A patch of greasy side chains bordered by charges poses a double problem: a binder must cover the hydrocarbon while accommodating the polar groups around it. This site on a MerR family transcriptional regulator from Deinococcus is such a patch, mostly helical and rich in leucine, with arginines and acidic residues alongside.

The target sequence is: MAPLPSLSIREVAERSGCPASALRYYEDAGLIAALPRLETAARCYDPRVLDTLSVITALRGVGFGIREIRALLDIRQPGDPAPLRLKKAEQALDRLTEVLAERRRTLEEAEKLLRRWEAEVAEAQQS

The starting design, an 83-residue helical minibinder, is: MSEEEELIIALKFLVFIYLAADLAEEDLEAFKEAFEKFKEEFKEEFEEFKKSKKGKSSKYFKILEKALEKAERLIKKYAEEEQ

The predicted pose of the binder on its target:
Amino acid sequence: MAPLPSLSIREVAERSGCPASALRYYEDAGLIAALPRLETAARCYDPRVLDTLSVITALRGVGFGIREIRALLDIRQPGDPAPLRLKKAEQALDRLTEVLAERRRTLEEAEKLLRRWEAEVAEAQQS
Amino acid sequence: MSEEEELIIALKFLVFIYLAADLAEEDLEAFKEAFEKFKEEFKEEFEEFKKSKKGKSSKYFKILEKALEKAERLIKKYAEEEQ
Repeated sequence: MAPLPSLSIREVAERSGCPASALRYYEDAGLIAALPRLETAARCYDPRVLDTLSVITALRGVGFGIREIRALLDIRQPGDPAPLRLKKAEQALDRLTEVLAERRRTLEEAEKLLRRWEAEVAEAQQS
Repeated sequence: MSEEEELIIALKFLVFIYLAADLAEEDLEAFKEAFEKFKEEFKEEFEEFKKSKKGKSSKYFKILEKALEKAERLIKKYAEEEQ
């Protein structure tokens, strides 16, 4: 019986660009999982983890929290029929759009606040 | 197209492929049809993204390319297994 394809943590880190410490953090947070292993066997991963890390990295880069990322990843349910899976994907994309729009609005409000603080400091320095 | 709009499009493609990848193995024609509909829905935005001065050098364009390459690999893999 041929061994299953698998990647070591070093191979995952090299191919994903994620340092090993980030991989451990994501595993501890439940975003990825190592393959089941016996006693002294080295930790390894299904190669599909690289796709998962691409999504995690992209969402972390725009400021998504771990809980939000996990909720997105958990939408995949093995065994769902094709129409249901596609409907869930569409709903997830709609939620992603809504979350990103809200983050833009929040950022704009923070920028307005910072500009007001800068003006107040400038006026105080002139007096 | 704003930088935020470019990011949204790139992320939508990446997430769509991630969520639908298993379908390619189970029902390749359903996957192909869904992906074509998804691409058509964003056709104008995608073409505008590619034409922008920043588009081809953008890190967001690289995310989009990664998603498209994954879809192509899935289609090729499971079309060969059906033969």

All structures and binding effects here are computed, and none is measured. Binder helix 1 makes most of the contacts, with support from helices 2 and 3. Each mutant is made from, and compared with, the best design so far. Mutated residues always belong to the binder, and the partners they touch belong to the target.

In helix 1, Lys12 touches Leu93 and hydrogen-bonds to Thr97, while Asp22 forms a salt bridge with Arg76. Does changing Lys12 to Asn and Asp22 to Glu reduce binding? Yes, predicted binding falls. No reliable complex emerges. Asparagine may be too short to replace lysine, but either mutation could be responsible.

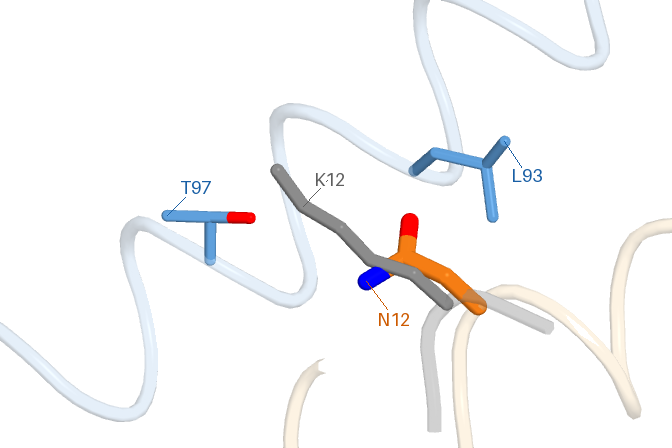
Lys12 to Asn near target Leu93 and Thr97, with the old side chain gray, the new one orange and target residues blue. These views use one predicted model apiece and draw its polar contacts as dashes; the text counts only contacts that most of the models share.

Ala20, also in helix 1, only grazes Leu86. What follows from Ala20 to Phe together with Lys12 to Ser, at the Leu93 and Thr97 contact? Reduced binding is predicted. The binder's placement is uncertain, so lost reach at position 12 and crowding at 20 both remain possible.

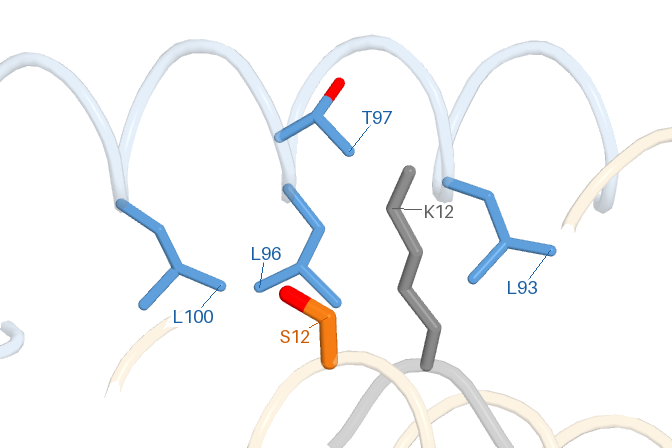
Lys12 to Ser near target Leu93, Leu96, Thr97 and Leu100.

Tyr18 in helix 1 lies against Asp51, Thr52, Val55, Leu73 and Arg76, the partner of binder Asp22. Does a mutant with Tyr18 to Ser and Asp22 to Phe gain or lose affinity? It loses predicted affinity. Its contacts are unresolved, but giving up both a broad ring and a charge pair is plausibly costly.

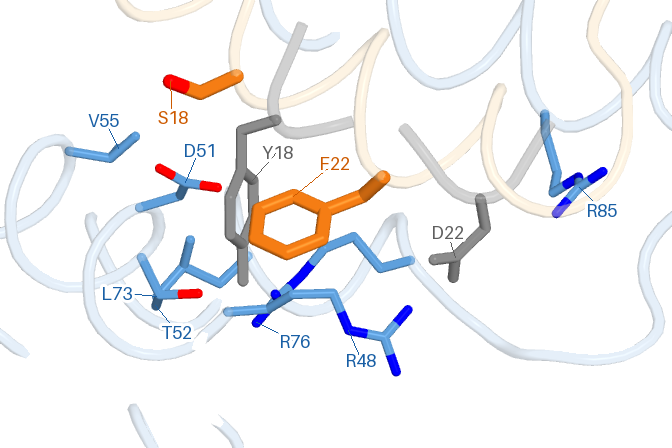
Tyr18 to Ser and Asp22 to Phe, with target residues including Thr52, Val55, Leu73 and Arg76.

Ile8, early in helix 1, touches Leu100. Does Ile8 to Val reduce binding? No, predicted binding holds. Valine still reaches Leu100, suggesting that the extra carbon is dispensable, although binder Tyr18 loses touch with Asp51. The mutation is not kept.

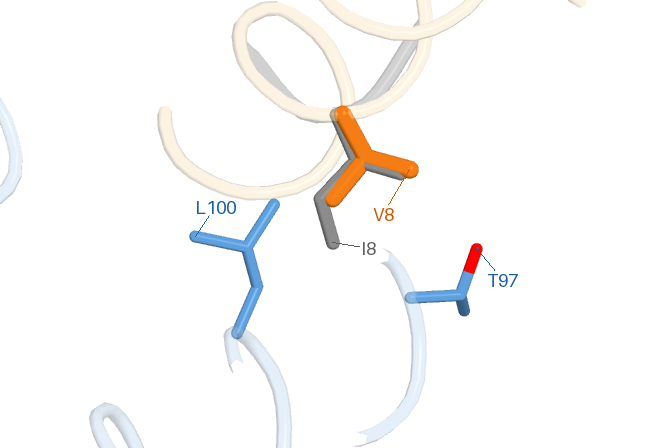
Ile8 to Val near target Thr97 and Leu100.

Phe16 rests against Leu93 from the middle of helix 1. What does Phe16 to Pro do to binding? It weakens it in the prediction, leaving no dependable bound structure. Proline removes the aromatic ring and lacks the amide hydrogen that a helix uses, so both packing and helix shape may suffer.

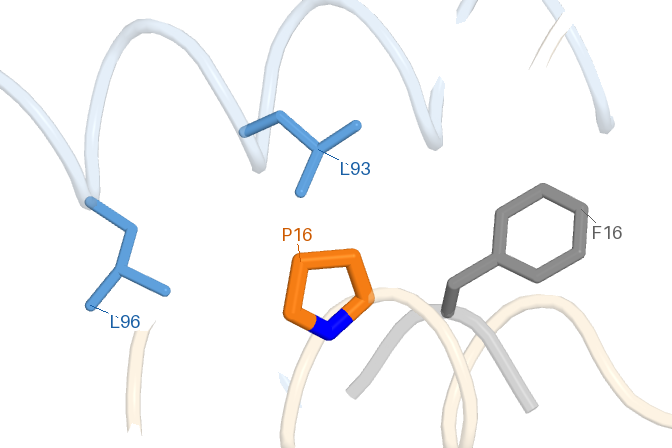
Phe16 to Pro near target Leu93 and Leu96.

Glu40 in helix 2 has no lasting target partner. Does Glu40 to Arg gain or lose affinity? Neither; computed affinity is conserved. Arginine finds no partner either, which probably explains why charge reversal is tolerated. Binder Tyr18 again slips from Asp51, and the mutation is set aside.

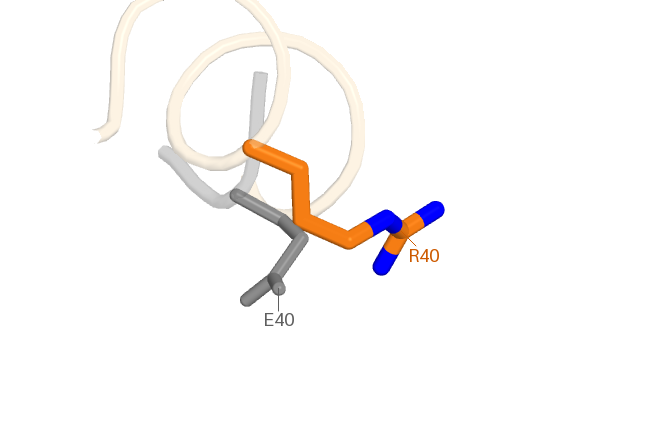
Glu40 to Arg, with no target residue near enough to draw.

In helix 1, Val15 nestles among Leu72, Leu93 and Leu96, and Glu26 forms a salt bridge with Arg85. Does changing Val15 to Ala and Glu26 to Gln reduce binding? Yes, modelled binding drops. No clear arrangement emerges; an underfilled hollow, the missing charge or both could be the cause.

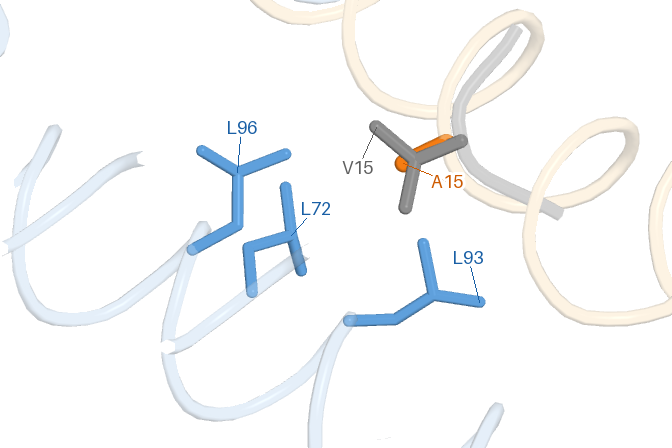
Val15 to Ala among target Leu72, Leu93 and Leu96.

Leu19 in helix 1 contacts Ile75, Arg76 and Ala89, while Lys66 in helix 3 brushes Ser54. What is the effect of Leu19 to Tyr with Lys66 to Tyr? Predicted binding is essentially unaltered, and neither is kept. Tyr19 retains the leucine's partners, adds Lys88 and Ala92, and hydrogen-bonds to the Leu72 backbone. Tyr66 meets Ser54 and hydrogen-bonds to Asp51. Losses elsewhere, including the bond from binder Lys12 to Thr97, may offset these gains.

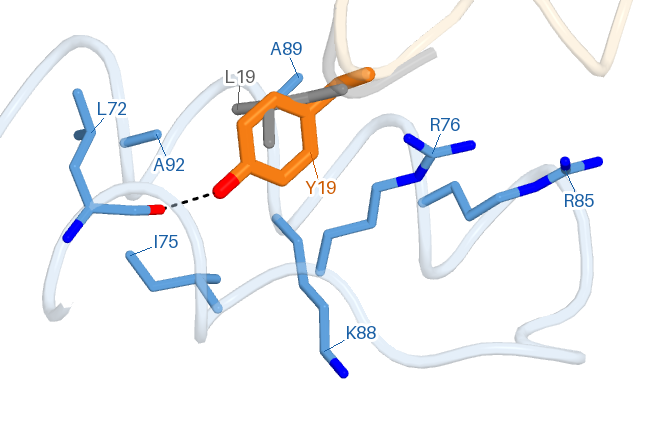
Leu19 to Tyr, with target residues including Leu72, Ile75, Lys88 and Ala92.

Does Asp22 to Pro, at the position that pairs with Arg76, gain or lose affinity? It gains predicted affinity by a large margin and becomes the best design so far. Pro22 lies against Arg76, and binder Leu19 now reaches Leu72. Arginine has a hydrocarbon stem as well as a charge, and a compact ring late in helix 1 may fit it while settling the neighboring leucine.

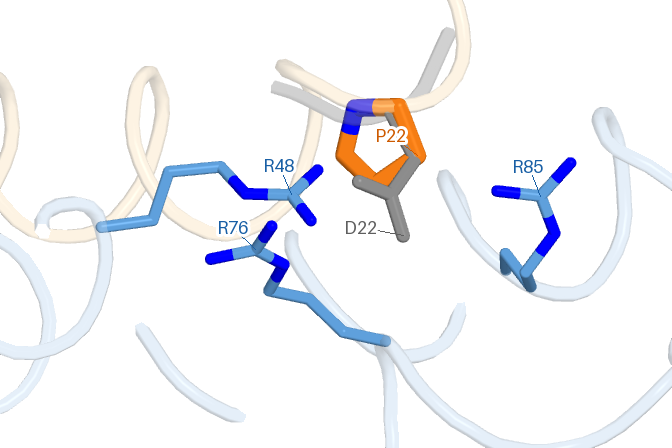
Asp22 to Pro near target Arg48, Arg76 and Arg85.

With Pro22 in place, Leu19 touches Leu72, Ile75, Arg76 and Ala89, and Leu7, early in the same helix, touches Val62. Does changing Leu7 to Asp and Leu19 to Thr reduce binding? Yes, predicted binding falls sharply. The complex is unresolved, but both replacements are smaller and more polar, probably a poor match for these largely greasy partners.

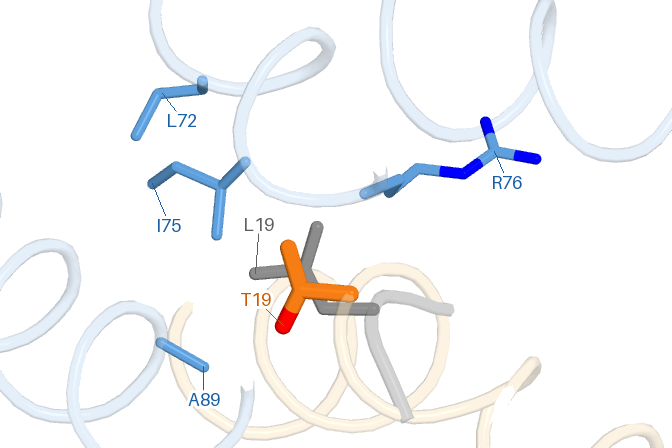
Leu19 to Thr near target Leu72, Ile75, Arg76 and Ala89.

Leu14 in helix 1 leans on Val55. What comes of Leu14 to Ile with Leu19 to Arg, in the cluster around Ile75? Greatly reduced binding is predicted, with no trustworthy placement. Burying a positive charge near target Arg76 is a likely penalty, though isoleucine's branching may contribute.

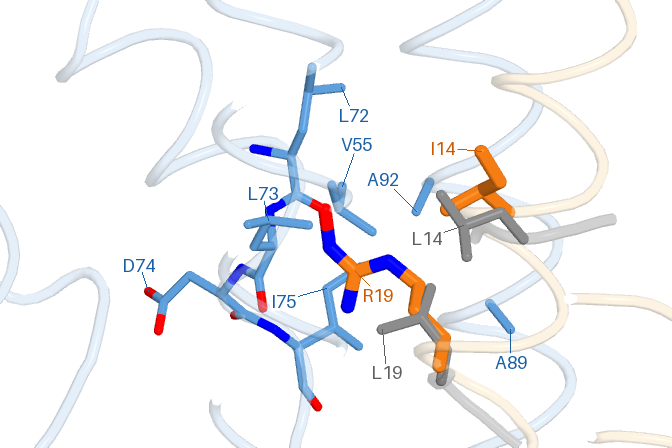
Leu19 to Arg and Leu14 to Ile, with target residues including Val55, Leu72, Ile75 and Ala89.

Does Glu26 to Met, replacing the salt-bridge partner of Arg85, gain or lose affinity? It loses a great deal of predicted affinity. New contacts cannot be assigned, but this single mutation suggests that the negative charge matters, since methionine offers similar reach without it.

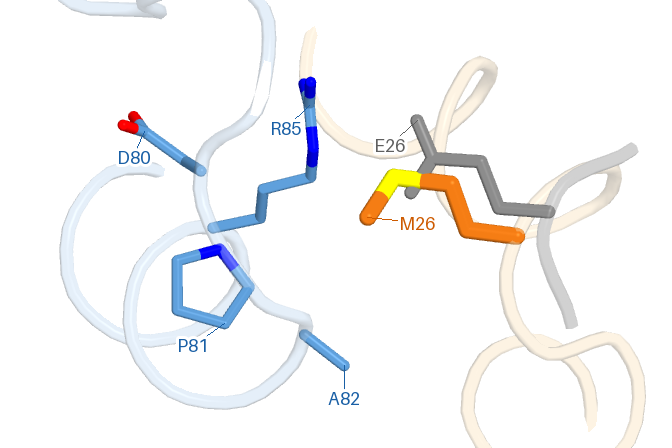
Glu26 to Met near target Asp80, Pro81, Ala82 and Arg85.

Lys70 in helix 3 lies against Asp51 and pairs with its charge. Does Lys70 to Pro reduce binding? Yes, computed binding is much weaker. Proline makes no lasting target contact; the lost salt bridge and a disturbed helix are both plausible causes.

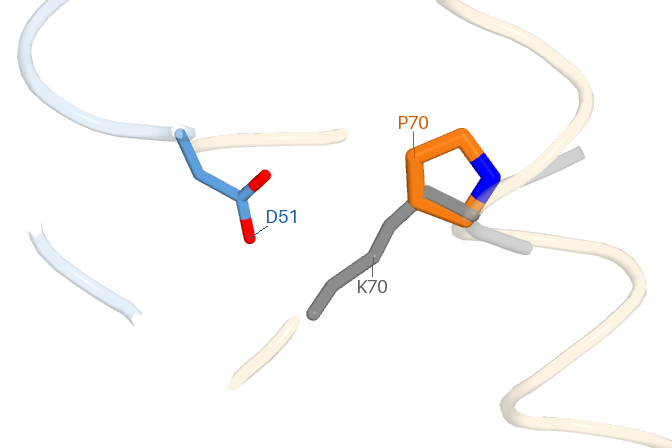
Lys70 to Pro near target Asp51.

Along helix 1, Leu14 covers Val55 and Leu23 covers Leu86. How does binding respond to Leu14 to Thr with Leu23 to Gly? It is predicted to fall steeply. No convincing complex forms in the model. Both mutations remove hydrophobic surface, and glycine may also loosen the helix.

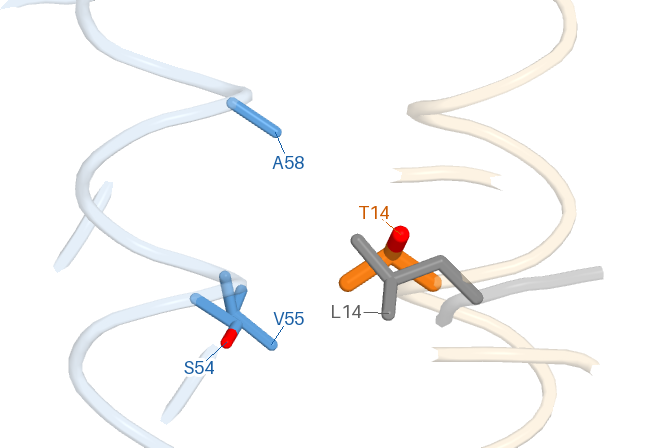
Leu14 to Thr near target Ser54, Val55 and Ala58.

Ile8 lies by Leu100, and Leu19 sits among Leu72, Ile75, Arg76 and Ala89. Does a mutant with Ile8 to Val and Leu19 to Asn gain or lose affinity? It loses predicted affinity by a wide margin, and its contacts are unresolved. Valine alone is tolerated in the starting design, so the polar asparagine in a greasy cluster is the likelier cause.

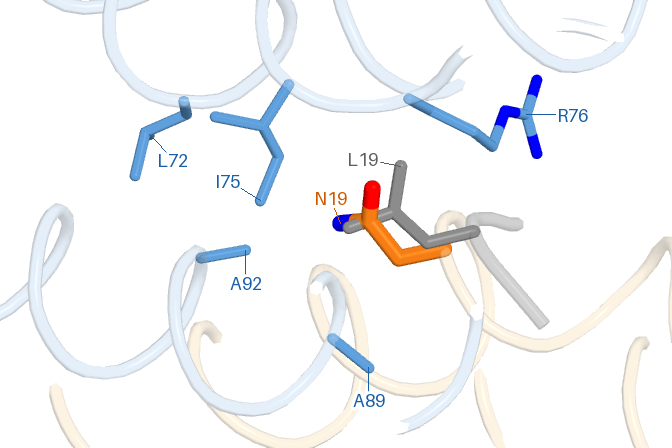
Leu19 to Asn near target Leu72, Ile75, Arg76, Ala89 and Ala92.

Phe16 touches Leu93, while Tyr18 spans Asp51, Thr52, Val55, Leu73 and Arg76, and now hydrogen-bonds to Thr52 and Arg76. Does changing Phe16 to Tyr and Tyr18 to Trp reduce binding? No, it increases predicted binding, and this mutant becomes the best design so far. Tyr16 adds Ala89, while Trp18 keeps the old neighbors, adds Leu72 and makes a backbone hydrogen bond to Arg76. Larger aromatic side chains may cover the site better, though neither can be credited alone.

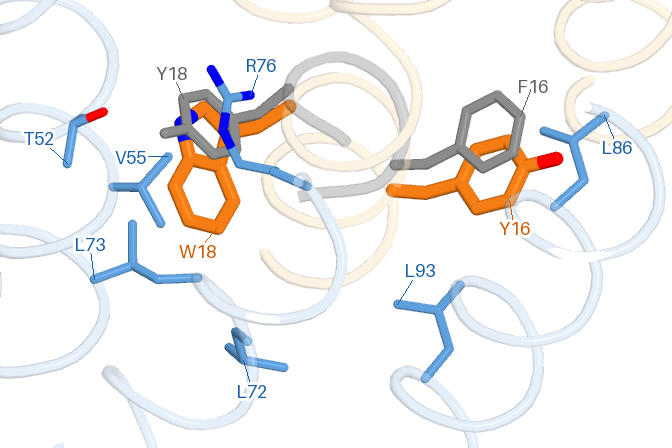
Tyr18 to Trp and Phe16 to Tyr, with target residues including Thr52, Leu72, Arg76 and Leu93.

Ile8 and Ala20 now make only glancing contact with Leu100 and Leu86, respectively. What results from Ile8 to Val with Ala20 to Ile? Enhanced binding is predicted, and both are kept. Each new side chain sits against its partner, and binder Leu11 gains Leu100, although binder Leu7 leaves Val62. Ile20 may fill a gap, but it is not tested alone.

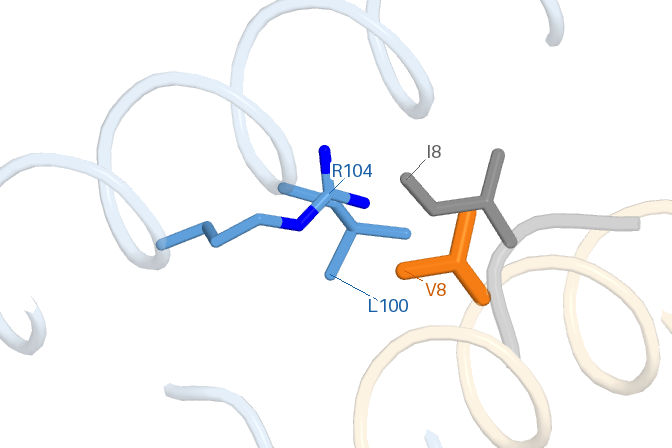
Ile8 to Val near target Leu100 and Arg104.

Glu26 pairs with Arg85, and Phe38 reaches Leu93 from helix 2. Does a mutant with Glu26 to Leu and Phe38 to Val gain or lose affinity? It loses predicted affinity. Leu26 hardly reaches Arg85 and Val38 has no stable partner, so either loss could matter.

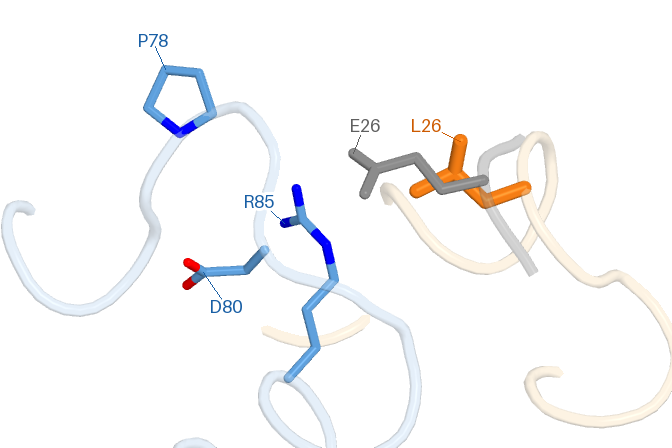
Glu26 to Leu near target Pro78, Asp80 and Arg85.

Lys12 lies along Leu93 and Thr97, and Glu26 still pairs with Arg85. Does changing Lys12 to Arg and Glu26 to Tyr reduce binding? Yes, predicted binding declines. Arg12 keeps only Leu93. Tyr26 hydrogen-bonds to Arg85 and the Asp80 backbone, which may not make up for the charge pair.

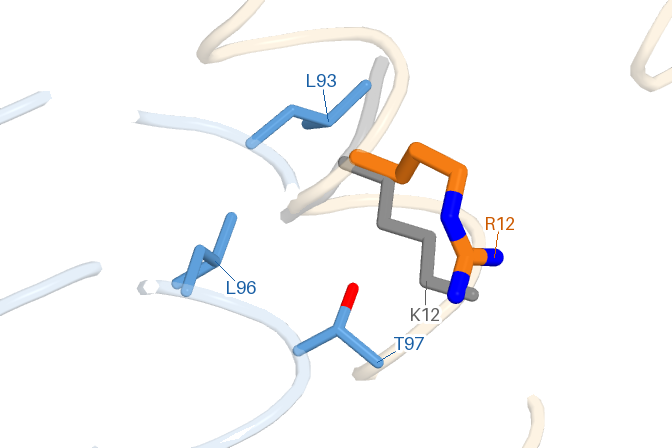
Lys12 to Arg near target Leu93, Leu96 and Thr97.

The best design overall carries Ile8 to Val, Phe16 to Tyr, Tyr18 to Trp, Ala20 to Ile and Asp22 to Pro. It is predicted to bind far better than the start, with a confidently modelled interface.

Its sequence is: MSEEEELVIALKFLVYIWLIAPLAEEDLEAFKEAFEKFKEEFKEEFEEFKKSKKGKSSKYFKILEKALEKAERLIKKYAEEEQ

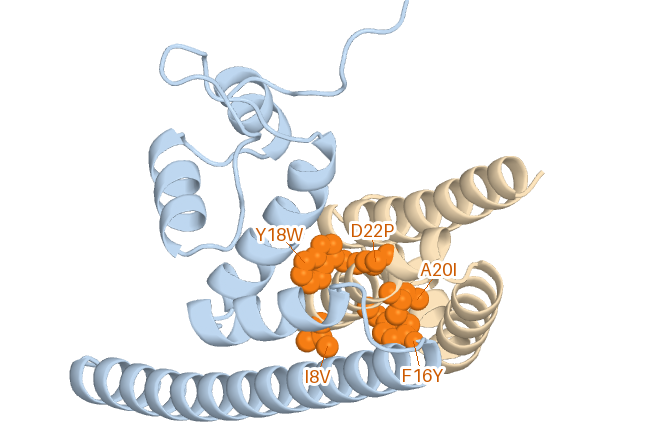
The final complex, with the target pale blue, the binder pale orange and the changed side chains as orange spheres.

The predictions favor a continuous hydrophobic face on binder helix 1. Aliphatic Val8, Leu11, Leu14 and Val15 cover target leucines and valines, Leu19 meets Leu72, Ile75 and Ala89, and Ile20 and Leu23 cover Leu86. Aromatic side chains suit binder positions 16 and 38, against Leu93, and position 18, between Val55 and Arg76. Proline at 22, against Arg76, gives the clearest single predicted gain.

Around that face, the predictions favor keeping binder Glu26 opposite Arg85, Lys70 opposite Asp51, and Lys12 along Leu93 and Thr97. They disfavor proline at 16 or 70 and an uncharged residue at 26. On the less direct evidence of paired mutations, they also disfavor small polar or charged residues at 19, and shrinking the side chains at 14, 15, 18 or 23.